The target was the ATP synthase CF0 B subunit from Mesangiospermae.

Target sequence: MRGAIERLEKARARLRKVEIEADQFRVNGYSEIEREKLNLINSTYKILEQLENYKNETIYFEQQRAINQVRQRVFQQALQGALGTLNSSLNNVLHLRTISANIGLFGVMKEITD

Starting antibody Fv, numbered sequentially along each chain: VH: EVKLHQSGAELVNPGASVKISCKAPGYTFSSFQMEWVKQRPGHGLEWIGEILPVIGLTNYNEKFKDKATFTADTSSNTAYMQLSSLTSDDSAVYYCAKVAIKYWGQGTTVTVSS VL: DIELTQSPSSMYASLGERVTITCKASQDIDDLFNWFQQKPGKSPKTLIYHSSNLADGVPSRFSGSGSGQDYSLIISSLEFEDMGIYYCLQLDSSPLTFGGGTKLELK

In silico complex, binder last:
Amino acid sequence: MRGAIERLEKARARLRKVEIEADQFRVNGYSEIEREKLNLINSTYKILEQLENYKNETIYFEQQRAINQVRQRVFQQALQGALGTLNSSLNNVLHLRTISANIGLFGVMKEITD
Amino acid sequence: EVKLHQSGAELVNPGASVKISCKAPGYTFSSFQMEWVKQRPGHGLEWIGEILPVIGLTNYNEKFKDKATFTADTSSNTAYMQLSSLTSDDSAVYYCAKVAIKYWGQGTTVTVSS
Amino acid sequence: DIELTQSPSSMYASLGERVTITCKASQDIDDLFNWFQQKPGKSPKTLIYHSSNLADGVPSRFSGSGSGQDYSLIISSLEFEDMGIYYCLQLDSSPLTFGGGTKLELK
């Protein structure tokens, strides 16, 4: 993500430099060179569009990965807690019902990860 | 010389929206970015963001991302900035600029009545 | 965000005096740097663009120099029409940022 943002900002700076150069050629009457500079501007904006799309996709992917990691940690903590309580508290029916309800609740959260 | 012409002064109520226009010469409009700048007395100048009209690619200052919306109409060589949910903090002079802020518009004063 | 520290914030100078205004960036901005002047009630007027290029119609007494993080605007011989506020601007990284301005007044 930081690499994509950095590349995007470098491309924006390059576009601003090319805009300055194209304007200088126009002011100085070099119309043939101005056409070539406009072509460079057009290829630079395509790069900017691609980098913007890549940045947006990368942010989305990292958000989904972070959400899934949180879900996995919550499920693992609940499961470890339930197993530890069961092992140490010796077959308490109320404990087992409580643990089973919490495990069932986290078990049905899998559609959030898809 | 690139001459930018902005729409006239606006007096608006709090909570309303305003749309400022900026017309540029056709040869610079589509392929050169339009920049937008805010100036308040005692608060200096702030960059709001930019749009590349040929593809509609926008880049907003995060501070203004929920305040300003840029559009561009290449058939009329006119860019627009809409400011939403106006408050007294939005009372300012707004400028458009072209070619890496080399050329400035004449400014549009927005006054939000209290 | 790149911070531009402009110095001085205000100054008085005499006609014919050499004036130097400085602007320091918080990081290297690769010469993507403009100077502009603003008079009361008027829109900004670009004086120097891309560090050292003189804008069309700007008198040759204005010049820009510097690189990396340190940039200067120089007025070789101050004239009556040079009163106003001078600003620097970096164009290397979003958000684009401005200096705080230098108010120049004649003695």

Every structure and binding effect here was computed from a prediction of the interface, and none was measured.

## Design 1: VH Y27F/S31N

We began in CDR-H1, where VH Y27 lay against the target's R26 and hydrogen-bonded to it, while VH S31 only grazed the surface around target L38. In silico, affinity improved with Y27F/S31N. The phenylalanine stayed against R26 without the bond, and the longer asparagine reached L38, which may have helped seat the loop. This became the baseline.

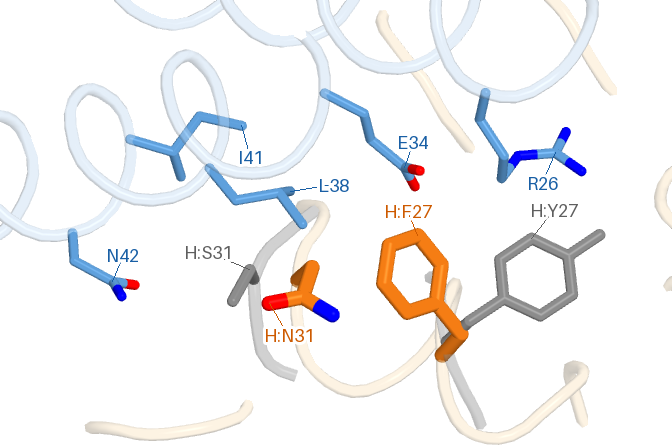
VH Y27F/S31N near target R26 and L38, with old side chains gray, new ones orange and target residues blue. Only one of the repeated predictions is pictured each time, with dashes for its possible hydrogen bonds; the text goes by what most predictions agree on, which may be fewer bonds.

## Design 2: VH V99G, VL L96V

VH V99 rested on the target's E19 and D23, and VL L96 brushed its R16. With both shortened, the predicted interface became far weaker. The antibody could not be placed reliably, perhaps because glycine removed packing and loosened CDR-H3.

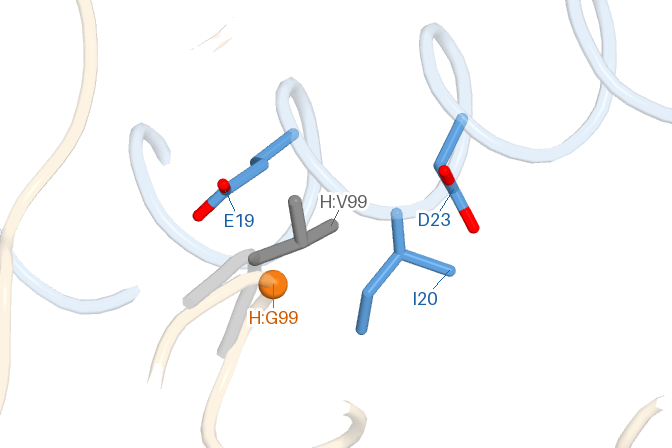
VH V99G near target E19, I20 and D23.

## Design 3: VL H50Q/S94R

VL H50 sat against target I20, while VL S94 hydrogen-bonded to target E9 through both backbone and side chain. The computed verdict was a large loss, with no dependable binding geometry. Arginine might seem a natural partner for E9, but the target's nearby R12 and R16 could have repelled it. Losing the histidine ring may also have mattered.

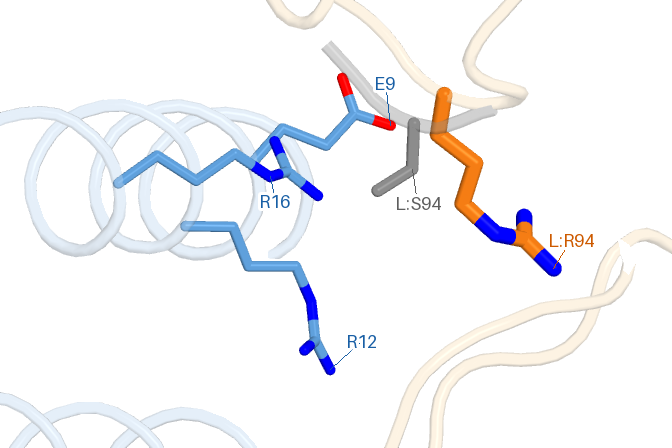
VL S94R near target E9, R12 and R16.

## Design 4: VH Q33Y, VL L91Y

Both old residues made backbone hydrogen bonds, VH Q33 to target E19 and VL L91 to target R16. The glutamine also leaned on the target's L15 and E19. With two tyrosines, recognition was predicted to deteriorate sharply. Yet those contacts survived, and VL Y91 added packing against R16 and I20. Crowding is possible, but the contacts did not explain the loss.

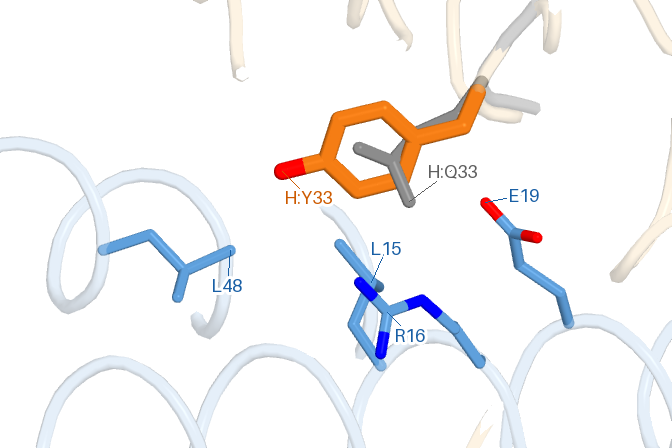
VH Q33Y near target L15, R16 and E19.

## Design 5: VL L32I/S93I

VL L32 covered the target's A13 and K17, and VL S93 skimmed its E9 and R16. Modelled affinity fell far below the baseline. VL I32 shifted from A13 toward I20, VL I93 hardly engaged, and VH N31 lost target L38. Isoleucine branches closer to the backbone than leucine, which may have disturbed the fit.

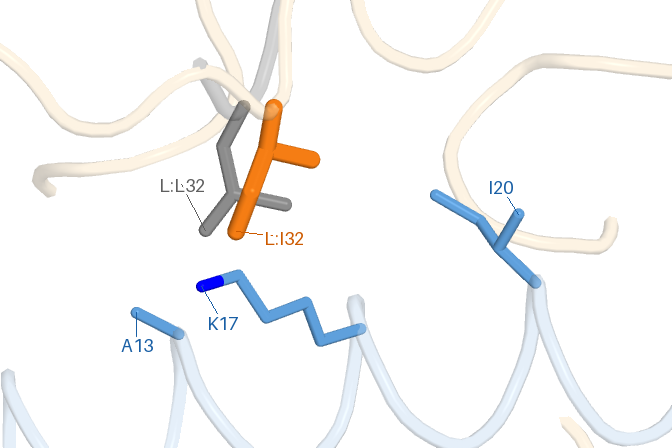
VL L32I near target A13, K17 and I20.

## Design 6: VL D92G/L96W

In CDR-L3, VL D92 made only glancing contact with target E9, A13 and R16, as VL L96 did with R16. Under D92G/L96W, the interface was expected to be much weaker, and its arrangement was uncertain. Added flexibility or a bulky tryptophan could have distorted the loop.

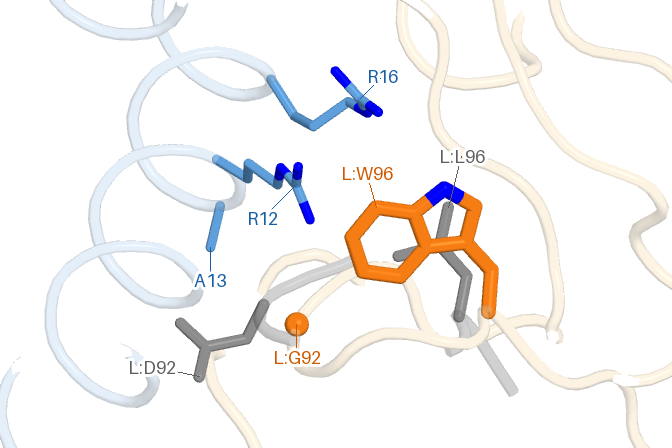
VL D92G/L96W near target R12, A13 and R16.

## Design 7: VH N31Y, VL S93K

VH N31 rested on target L38, while VL S93 lay at the fringe of target E9 and R16. The binding prediction was a loss. The tyrosine spread across L38, I41, N42 and Y45, but the lysine formed no salt bridge with E9, and VH F32 lost target D23. Broader contact did not bring a better prediction, and the cause was unclear.

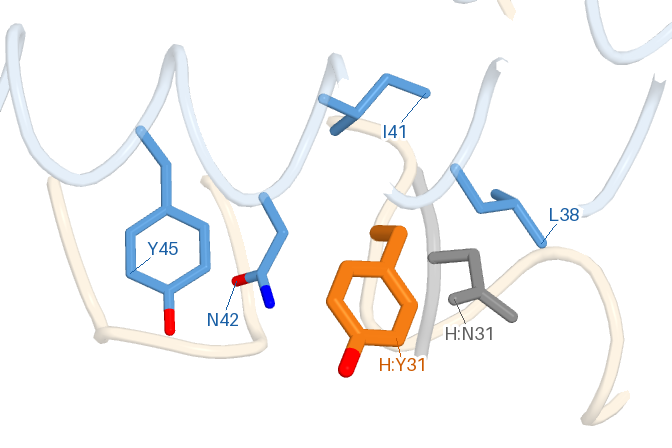
VH N31Y near target L38, I41, N42 and Y45.

## Design 8: VH N31F/N59Y

Here two asparagines became aromatic: VH N31, on target L38, and VH N59, which touched and hydrogen-bonded to target R12. Predicted recognition deteriorated severely, leaving no trustworthy model of the complex. Either ring may have been too large, and the R12 bond may have been sacrificed.

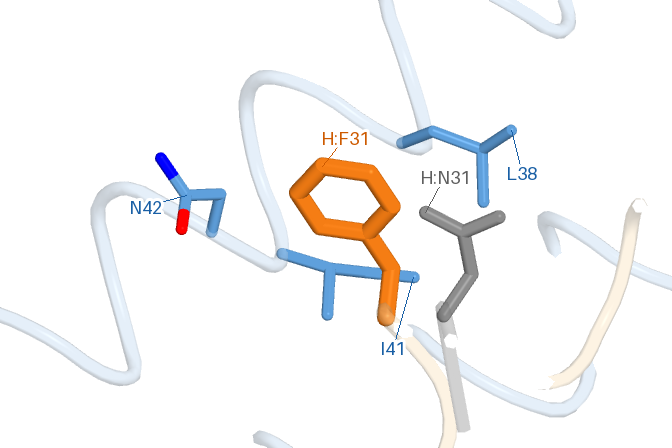
VH N31F near target L38, I41 and N42.

## Design 9: VH F32Y/V99A

VH F32 nestled against the target's E19, A22, D23 and L38, with VH V99 also on E19 and D23. In silico, affinity dropped steeply, and the binding geometry was unresolved. Both designs that shrank VH V99 had now fared badly, suggesting that its bulk mattered, though each carried a second mutation.

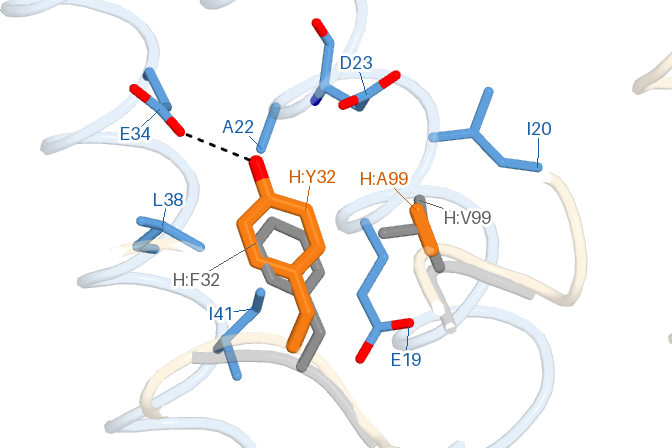
VH F32Y/V99A near target E19, A22, D23 and L38.

## Design 10: VH K102L/Y103F

These residues converged on target D23, VH K102 through a salt bridge and VH Y103 through packing and a hydrogen bond. The computed interface became far weaker, with no credible placement. Neither leucine nor phenylalanine can donate a side-chain hydrogen bond, so the aspartate probably lost its polar partners.

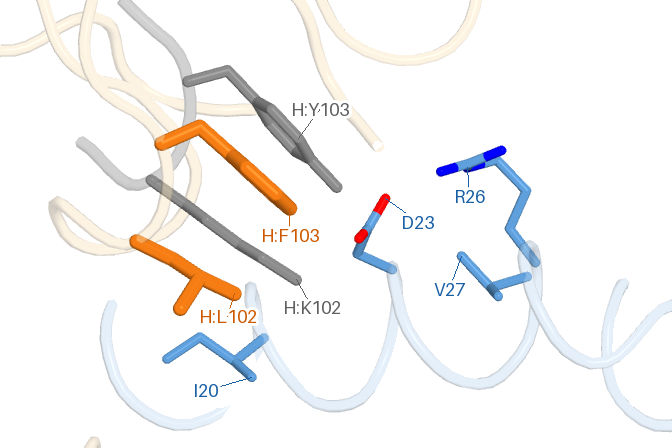
VH K102L/Y103F near target D23, R26 and V27.

## Design 11: VH Q33N/N59P

We returned to VH Q33, on target L15 and E19, and VH N59, bonded to target R12. The pair was predicted to cost binding. The shorter VH N33 held E19 but no longer reached L15. The proline still touched R12 but lost the hydrogen bond, a plausible contributor to the decline.

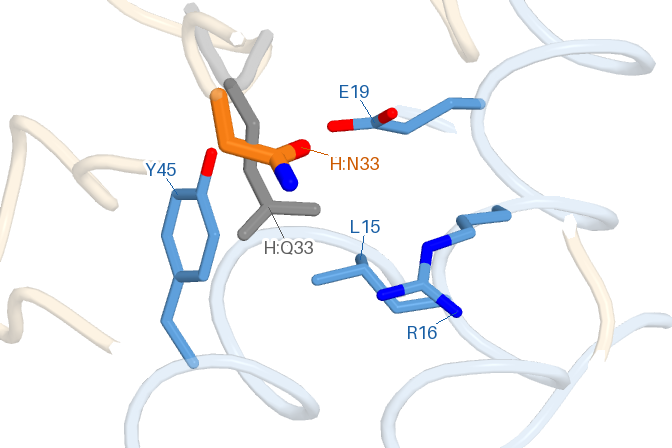
VH Q33N near target L15, R16 and E19.

## Design 12: VH Q33A, VL D92F

This design trimmed VH Q33, which lay on target L15 and E19, and enlarged VL D92, at the edge of target E9, A13 and R16. Recognition was expected to improve. Alanine kept the backbone bond to E19, and VH L52 now met L15, perhaps using the vacated space. VL F92 remained peripheral, although removing a negative charge near E9 could have helped. Both mutations entered the baseline.

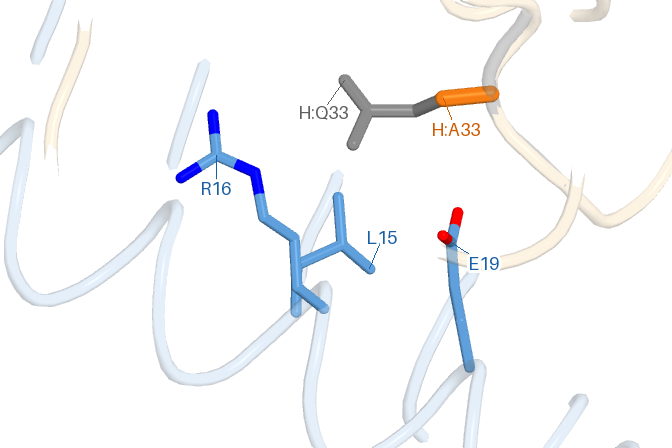
VH Q33A near target L15, R16 and E19.

## Design 13: VL L32Q/S94N

VL L32 still covered target A13 and K17, and VL S94 still bonded to target E9. Modelled affinity declined greatly from the new baseline, and no convincing complex emerged. Glutamine may have spoiled a nonpolar contact, or asparagine may have been too long to reproduce serine's bonds.

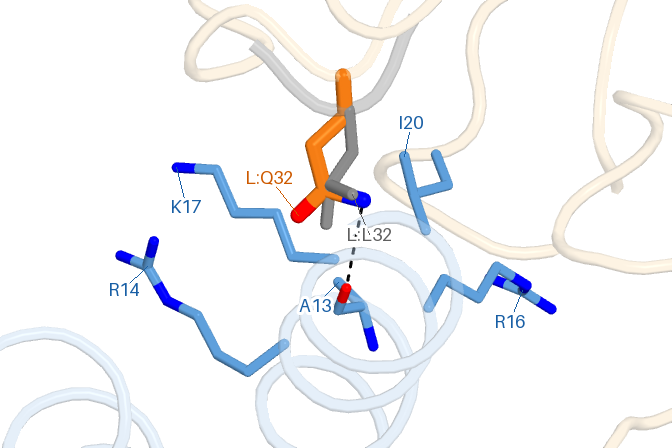
VL L32Q near target A13, K17 and I20.

## Design 14: VH F32S/A33V

VH F32 lay across target E19, A22 and L38, beside the backbone bond from VH A33 to E19. Under F32S/A33V, the predicted interface weakened. Serine bonded to E19 and valine touched it, but the ring's packing vanished, and CDR-H2 lost contacts with target L15, Y45 and L48. The new interactions apparently could not replace that nonpolar coverage.

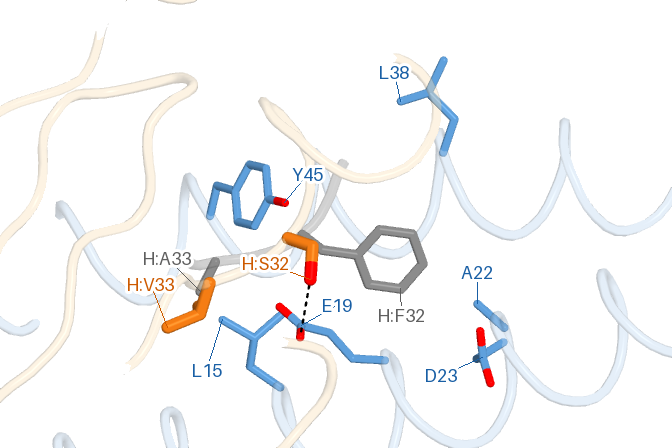
VH F32S/A33V near target L15, E19, A22 and L38.

## Design 15: VH F32Y/V54A

VH F32, on target E19, A22 and L38, again became tyrosine, this time alongside a mutation of VH V54, which had no consistent target contact. The computed result was a gain. The tyrosine preserved the ring's packing and added a hydrogen bond to the backbone of target D23. VH A54 settled against target Y45, and VL N53 bonded to target Q24.

This became the baseline. It also pointed to V99A as the likelier problem in design 9, although the background had changed since then.

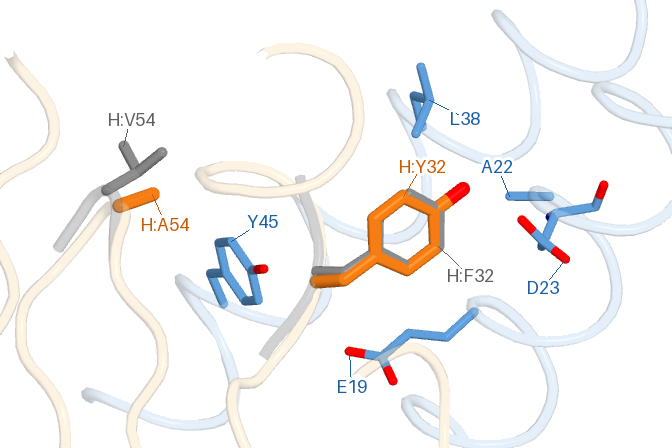
VH F32Y/V54A near target A22, D23, L38 and Y45.

## Design 16: VH F27Y/Y32F

These mutations restored two starting residues, replacing VH F27, on target R26, and VH Y32, bonded to the target's D23 backbone. Recognition was predicted to deteriorate. Both rings kept their packing, but the D23 bond disappeared, as did the one from VL N53 to target Q24, and VH Y27 did not regain its bond to R26. That suggested the hydroxyl was more useful at VH position 32.

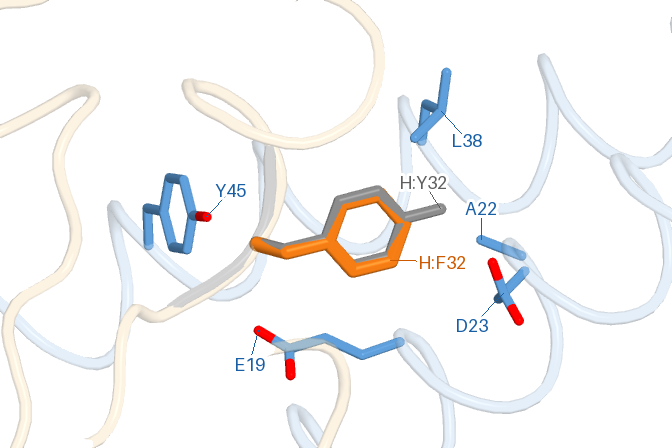
VH Y32F near target E19, A22, D23 and L38.

## What the predictions favor

Design 15 was the best overall, with a confidently modelled interface and predicted binding far better than at the start. It carried VH Y27F/S31N/F32Y/Q33A/V54A and VL D92F.

Final sequence: VH: EVKLHQSGAELVNPGASVKISCKAPGFTFSNYAMEWVKQRPGHGLEWIGEILPAIGLTNYNEKFKDKATFTADTSSNTAYMQLSSLTSDDSAVYYCAKVAIKYWGQGTTVTVSS VL: DIELTQSPSSMYASLGERVTITCKASQDIDDLFNWFQQKPGKSPKTLIYHSSNLADGVPSRFSGSGSGQDYSLIISSLEFEDMGIYYCLQLFSSPLTFGGGTKLELK

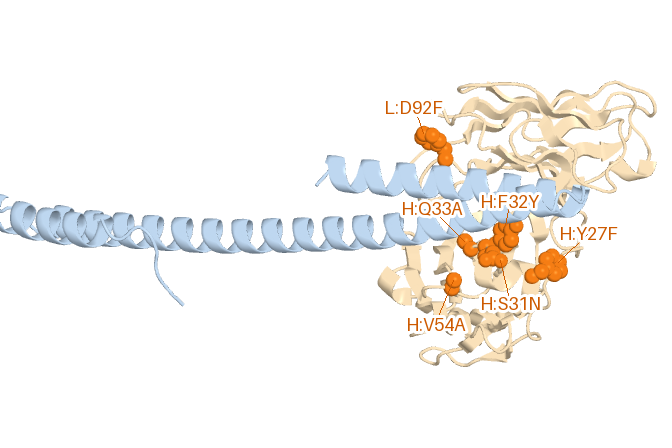
The whole final complex, with the target pale blue, the binder pale orange and side chains that differ from the start as orange spheres.

Because mutations came in pairs, the preferences at single positions remain inferences. The predictions favored complementary partners for the target's charged helical surface: VH K102 and Y103 for D23, VH E50 for R16, VL D30 for K17, VH N59 for R12 and VL S94 for E9. The VH E50 and VL D30 salt bridges persisted but were never tested by mutation.

Around these, the favored design had VH F27 on target R26, a modest VH N31 on L38, and a tyrosine at VH 32 that both packed and bonded to the D23 backbone. Alanine sufficed at VH 33, where the backbone made the bond, and at VH 54, beside the nonpolar CDR-H2 residues covering target L15, Y45 and L48.

The predictions argued against shrinking VH V99, replacing VL L32, S94 or L96, putting aromatics at VH 31 or 33, and stripping the polar partners from target D23 or R12. They favored keeping the charge pairs intact and refining the fit of the surrounding side chains.